Editing a nanobody against elongation factor Ts

The surface this nanobody covers on elongation factor Ts from Candidatus Beckwithbacteria is made of a stretch of helix, neighbouring strands and several loops. The helix presents mostly nonpolar side chains, while the loops mix nonpolar, polar and charged ones.

Target sequence: MVKPISLKQIKRLREATGVGIMEAKKALAESGGKETKAKELLKQWGIAKLAGREDKATDEGQVFAYVHHDGRLGSLVKLTCETDFVARSAEFRVLGKELALQAAAMEPKNPAALLKQTYVREPDKTVAELISATAVKVKEKITVAEIIRLAV

Starting nanobody: EVQLVESGGGLVQPGGSLRLSCAASGFTNKGKYLIHWVRRAPGKGEELVARLNLLLGFTYYADSVKGRFTISADISKNTAYLQMNSLRVEDTAVYYCARIRPGEDPLLTRSPGAHWGQGTLVTVSS

Backbone model:
Amino acid sequence: MVKPISLKQIKRLREATGVGIMEAKKALAESGGKETKAKELLKQWGIAKLAGREDKATDEGQVFAYVHHDGRLGSLVKLTCETDFVARSAEFRVLGKELALQAAAMEPKNPAALLKQTYVREPDKTVAELISATAVKVKEKITVAEIIRLAV
Amino acid sequence: EVQLVESGGGLVQPGGSLRLSCAASGFTNKGKYLIHWVRRAPGKGEELVARLNLLLGFTYYADSVKGRFTISADISKNTAYLQMNSLRVEDTAVYYCARIRPGEDPLLTRSPGAHWGQGTLVTVSS
């Protein structure tokens, strides 16, 4: 039995997750109106949309750099995706710049460690979640291929 | 040798405020560490309450304290602070500060690269 879903619940879920109205309605319906469970469903659905792309090659991309203002710290992140179109997109460039900042600030030892870290600007999210949100938006696999950090 | 000393705990009524301090000594490379405030309520495990990245100034707060607590630091005094406002009975705990090297694993760690204080008790009751 599906409970009626209020417009206030839909608005709150959309504000919290950034999803469209139809996805928010569907998640609330399937969670019995429970917003916490609906958020978890939306995360699972985003991951499922990307599942068929796990084997895709990511041969395009850019290198992003961060150098701290005192010149004593810097990082490089090689971020790859499936097409040059996405590599040149605003969404991809924003993500790459943030990952370079993250790598400088949080000292991940390798790309796998970077993905497990909490995102420096929004500590309720992991870096993996940040990457997944962009990958869902651009509909391509995005991979952190390499990170380098130097400090004096 | 690195030493951390917390202070500022005490008894306070619900809705009140306290400021905890964490003074550090013996540090080299003062800007490399994350500053954590961790609490342990009676009969409960440890909860990361707040984190400050000293290098970039970014902060993390547990959902339970967002909007009420503020982490900060005075680098010249090698001291970190936790401003606690609108205190609730549920905030009753021993509060610890820690300085933790950044790395692969997020959040709470008792690793060899972490330095912890002795704790200061905060009691919120009528």

All structures and effects of edits described here are computed, not measured. Residues are numbered sequentially along each chain, rather than by an antibody scheme. Each mutant is made from the incumbent, the best design so far, and compared with it.

The starting design has no reliable placement on the target, so its CDR3 residue P102 has no assignable contacts. Is the P102→W mutant predicted to be the better binder? No, it is predicted to be worse, and proline stays. The mutant cannot be placed reliably either, so no contacts explain the decline.

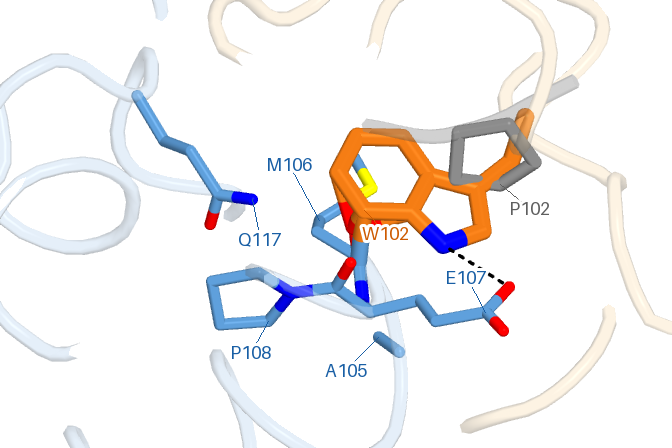
P102→W with target A105, M106 and E107, showing the old side chain in gray, the new one in orange and target residues in blue. Throughout, dashed lines are the polar contacts of just the one model drawn; the text counts only contacts that most of the models share.

The binder's N53, in CDR2, likewise has no known partner. Does N53→H enhance binding to the target? Yes, predicted binding improves, and this mutant becomes the incumbent. A well-defined complex appears, in which H53 rests against target A105 and hydrogen-bonds to its backbone. Histidine may suit this spot because its ring offers both a flat packing surface and hydrogen-bonding nitrogens.

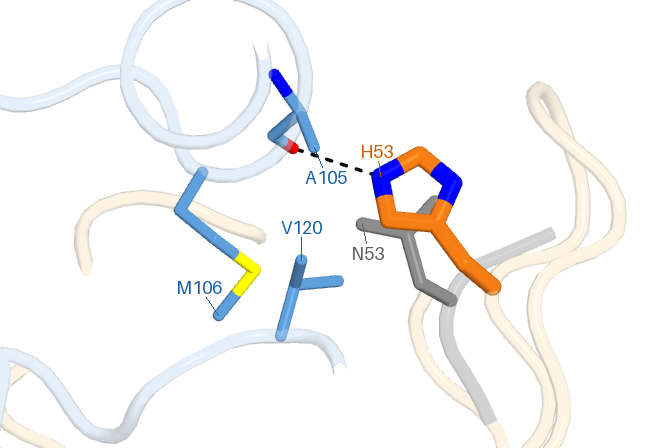
N53→H with target A105, M106 and V120.

The binder's L56 lies against target H68, L73 and A105, its F58 meets target L101 and V120, and its P106 has no lasting contact. How do L56→N, F58→Q and P106→I together alter recognition? Predicted recognition worsens greatly, and the edits are dropped. The binder loses its defined placement, plausibly because polar amides replace hydrophobic side chains on a largely nonpolar surface, though no single edit can be blamed.

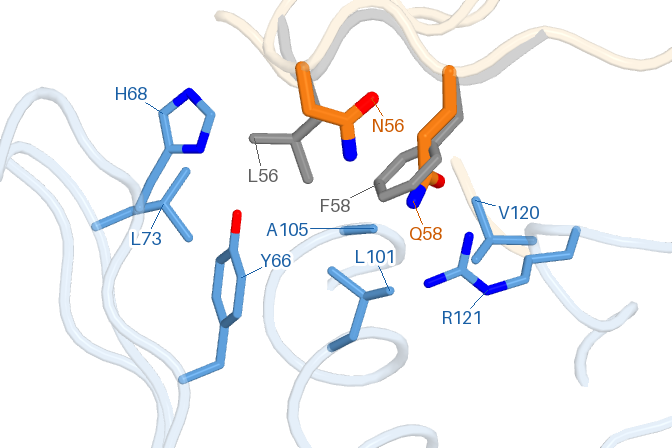
L56→N and F58→Q, overlaid on the earlier pose, with target H68, L73, L101, A105 and V120.

The incumbent's L56 still sits against target H68, L73 and A105. Does L56→F affect binding? It seems to: modelled binding improves, and the edit is kept. The ring retains those partners and also reaches target Y66, L101 and A104, while binder H53 gains contact with target V120. Phenylalanine probably fits the hydrophobic patch between strands and helix better than leucine does.

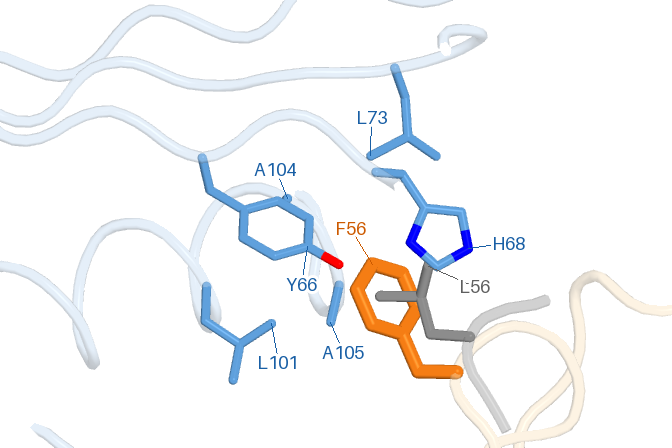
L56→F with target Y66, H68, L73, L101, A104 and A105.

The binder's F58 now leans on target L101, V120 and R121. Does F58→I compromise recognition? No, recognition is predicted to improve, and I58 is carried forward. It touches only target V120, so the contacts do not explain the gain. A smaller hydrophobic side chain may simply fit more easily here.

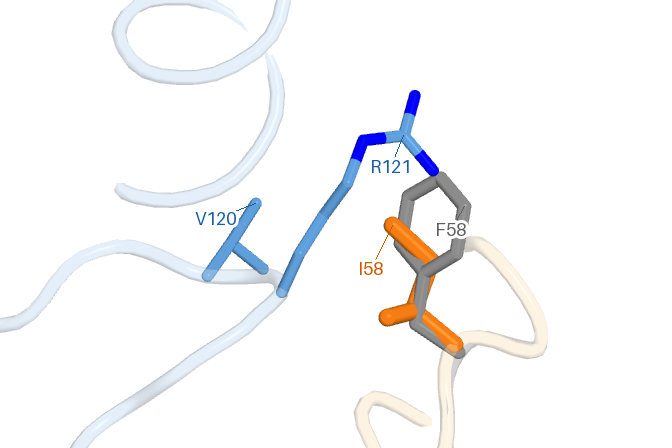
F58→I with target V120 and R121, the old binder overlaid on the new pose.

In CDR3, G103 shares a backbone-to-backbone hydrogen bond with target M106, and the binder's D105 grazes target K116, Q117 and T118. Are G103→S and D105→A bad news for binding? Neither good nor bad, by prediction, and the incumbent stands. Binder S103 only brushes target M106 and E107, and the new alanine brushes M106, while binder I58 gains target R121. Small gains may offset the missing hydrogen bond.

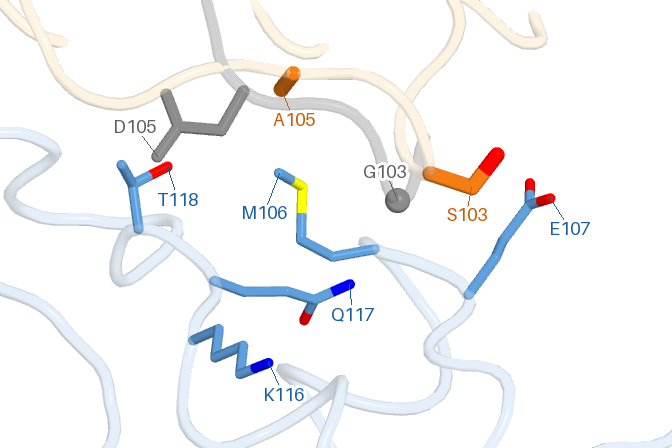
G103→S and D105→A with target M106, E107, K116, Q117 and T118.

The binder's F56 covers target Y66, H68, L73, L101, A104 and A105. Is the F56→I mutant predicted to bind better? No, it is predicted to be comparable, so F56 stays. Isoleucine meets just target H68, L73 and A105, but binder I58 picks up target L101 and R121, perhaps compensating. An aromatic ring is apparently not essential at position 56.

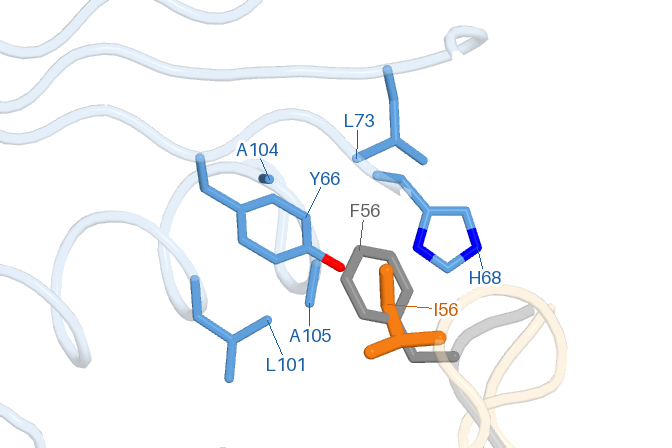
F56→I with target Y66, H68, L73, L101, A104 and A105.

The binder's L55 lightly touches target H68 and L73, and its D105 skims target K116, Q117 and T118. Do L55→Y and D105→N enhance binding? No, predicted binding is about the same, and neither is kept. The tyrosine settles against target H68 and L73 and hydrogen-bonds to target D70, while the asparagine makes no consistent contact. Either the edits cancel out or these contacts contribute little.

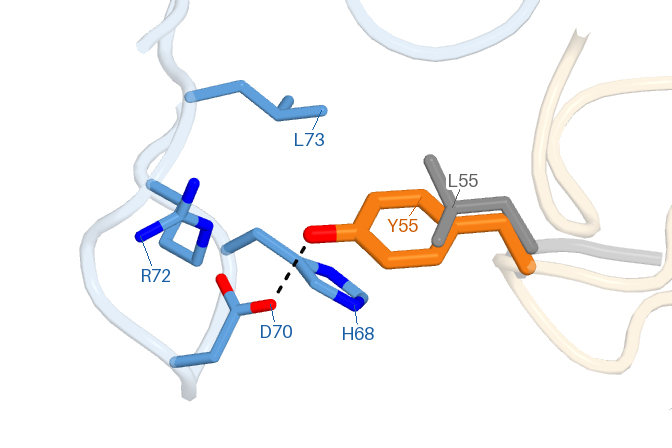
L55→Y with target H68, D70, R72 and L73.

The binder's L34 rests on target M106, whose backbone bonds to binder G103. The binder's R51 hydrogen-bonds to target T118 and the backbone of Y119 and V120, and lies against P123. How do L34→G, R51→Y and G103→Y alter recognition? It worsens sharply in the prediction, and the incumbent remains. The binder shifts: G34 has no steady partner, Y51 keeps only target P123, Y103 meets target Q117, and binder P102 leaves target E107. Lost hydrogen bonds and lost packing probably both matter, but their shares cannot be separated.

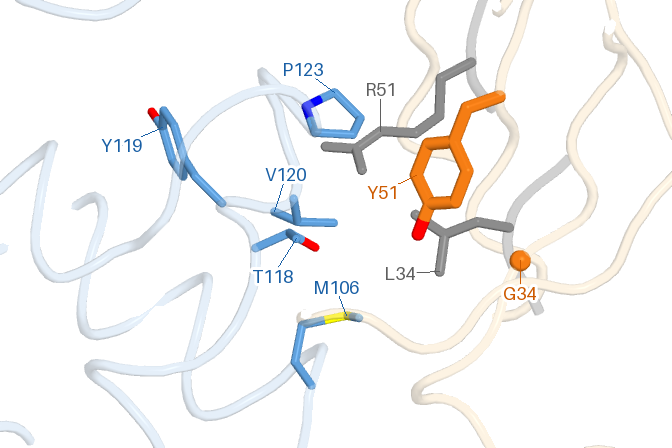
R51→Y and L34→G with target M106, T118, Y119, V120 and P123.

The binder's F56 spans the patch between strands and helix, its I58 touches target V120, and its L108 has no regular partner. Do F56→N, I58→F and L108→K affect binding? They seem to: modelled binding weakens severely, and all are discarded. No dependable complex remains. Putting a small polar amide on the nonpolar patch is a likely cause, although the mutant also reverses the helpful edit at position 58 and adds a charge.

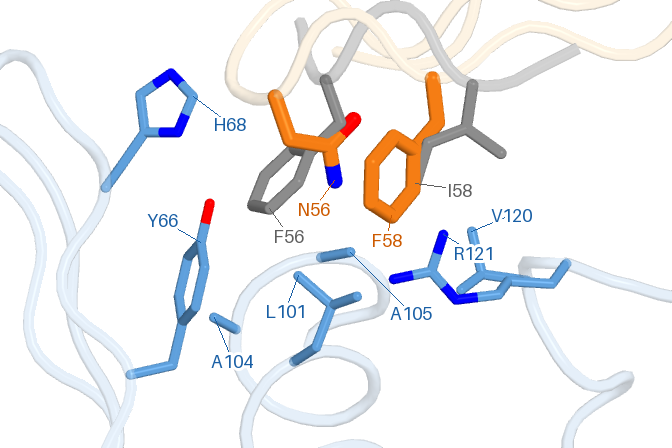
F56→N and I58→F with target Y66, H68, L101, A105, V120 and R121.

While the binder's F56 occupies that patch, its P102 sits against target M106 and E107. Do F56→R and P102→E compromise recognition? Yes, predicted recognition is badly compromised, and the incumbent is unchanged. The mutant cannot be positioned with confidence. Arginine would bring a charge into hydrophobic surroundings, and glutamate could repel target E107, so either edit may be responsible.

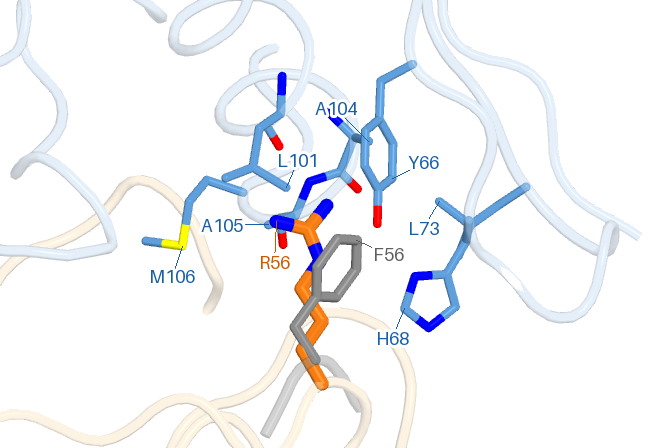
F56→R, overlaid on the earlier pose, with target Y66, H68, L73, L101 and M106.

The binder's F56 packs broadly around target L73 and L101, whereas its D105 just reaches target K116, Q117 and T118. Are F56→Q and D105→K bad news for binding? Yes, the prediction is very bad news, and both are dropped. Again no reliable placement emerges. Other edits at binder position 105 have been tolerated, which casts suspicion on the polar glutamine, though the charge reversal is not tested alone.

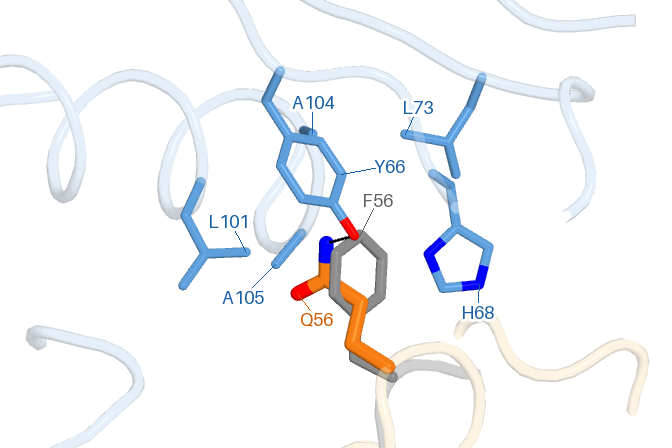
F56→Q with target Y66, H68, L73, L101, A104 and A105.

F56→Y adds only a hydroxyl to the binder ring that contacts target Y66, H68, L73, L101, A104 and A105. Is this mutant predicted to be the better binder? No, it is predicted to be far worse, so phenylalanine stays. This edit alone is enough to lose the defined complex. The hydroxyl may lack room, or may be stripped of water without finding a hydrogen-bond partner.

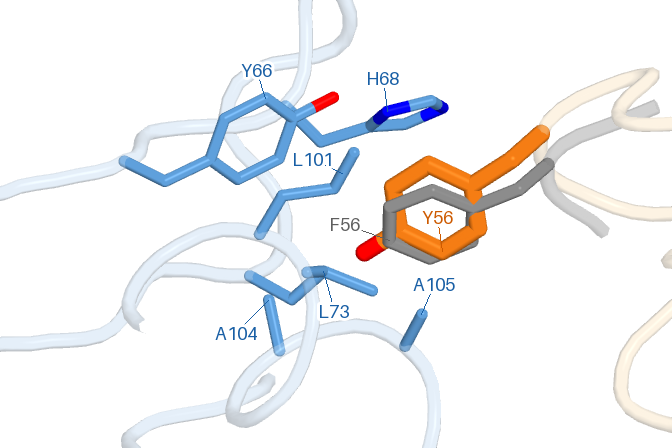
F56→Y with target Y66, H68, L73, L101, A104 and A105.

The binder's G103 bonds to the backbone of target M106, its D105 grazes target K116, Q117 and T118, and its P106 has no stable contact. Do G103→S, D105→A and P106→T enhance binding? Yes, predicted binding is enhanced, and all three enter the incumbent. Binder S103 keeps the backbone bond and also meets target E107, the new alanine's backbone hydrogen-bonds to target T118, and binder T106 brushes target K116 and T118. Elsewhere, binder I58 gains target R121, and binder R51 loses its bond to target V120. The first two edits were neutral as a pair, so P106→T makes the difference in their company, perhaps because removing proline frees the loop to bring its backbone to the target.

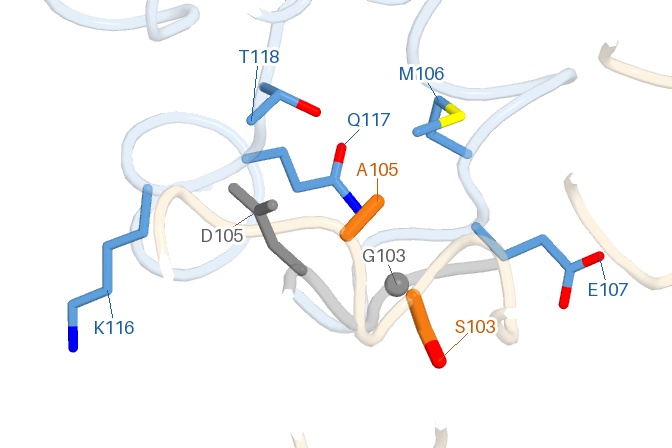
D105→A and G103→S with target M106, E107, K116, Q117 and T118.

The binder's L107 makes glancing contact with target T118 and P123, and its T109 has no steady partner. How do L107→T and T109→I alter recognition? Predicted recognition improves, and both are kept. Binder T107 nestles against target T118, D124 and T126, while binder I109 finds no lasting contact. Binder R51 regains its bond to target V120, although binder P102 loses target E107 and binder A105 gives up a hydrogen bond to target T118. Threonine plausibly suits this polar loop better than leucine, but neither edit is tested alone.

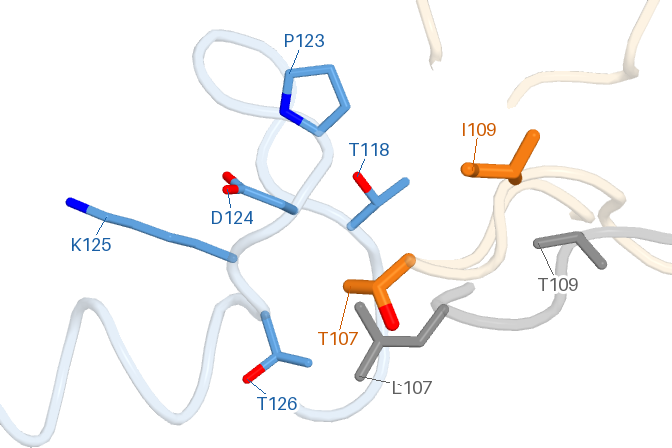
L107→T and T109→I with target T118, P123, D124, K125 and T126.

In this incumbent, F56 still covers target Y66, H68, L73, L101, A104 and A105. Does F56→S affect binding? It seems to: predicted binding weakens, and F56 is retained. Serine only grazes target H68, and binder S103 loses target E107. Neighbours partly fill in, with binder L55 bonding through its backbone to target H68 and touching L73, and binder I58 reaching target L101. Lost hydrophobic packing is the likely cost, and the reworked CDR3 may help the complex persist.

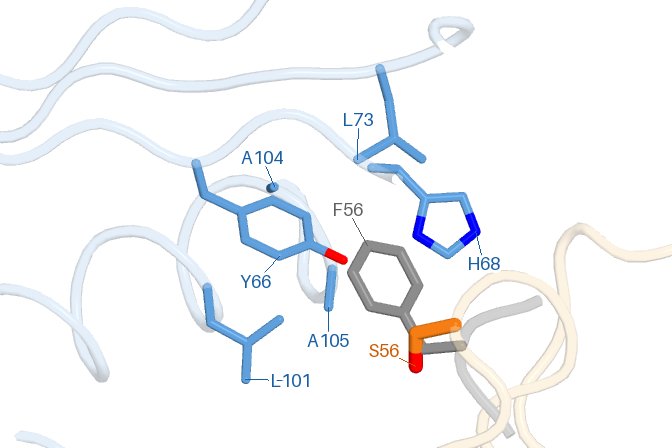
F56→S with target Y66, H68, L73, L101, A104 and A105.

The best design overall carries N53→H, L56→F, F58→I, G103→S, D105→A, P106→T, L107→T and T109→I. It is predicted to bind far better than the start, with a confidently modelled interface.

Final nanobody: EVQLVESGGGLVQPGGSLRLSCAASGFTNKGKYLIHWVRRAPGKGEELVARLHLLFGITYYADSVKGRFTISADISKNTAYLQMNSLRVEDTAVYYCARIRPSEATTLIRSPGAHWGQGTLVTVSS

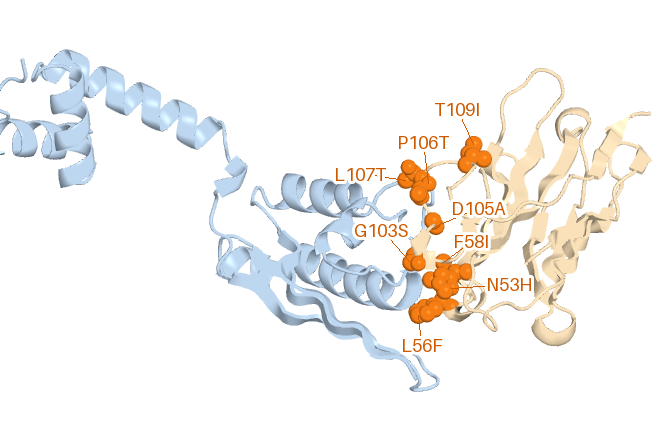
The whole final complex, with the target in pale blue, the binder in pale orange and side chains that differ from the start as orange spheres.

Against this target, the predictions favor a fully nonpolar side chain at binder position 56, phenylalanine or comparably isoleucine, on the patch around target L73 and A105. Nearby they favor histidine at 53, bonding to the backbone of target A105, and isoleucine over phenylalanine at 58, against target V120 and R121. Binder R51 supplies hydrogen bonds along target T118 to V120, binder L48 and Y60 rest on target P123, and binder L34 and P102 cover target M106.

In CDR3, the predictions favor a small residue at 103 whose backbone pairs with target M106, threonine in place of proline at 106 alongside binder S103 and A105, and threonine at 107, tested only with I109, against the target's polar loop. They argue against polar or charged side chains at 56, even tyrosine, and against tryptophan at 102, and they warn against replacing L34 with glycine while putting tyrosines at 51 and 103.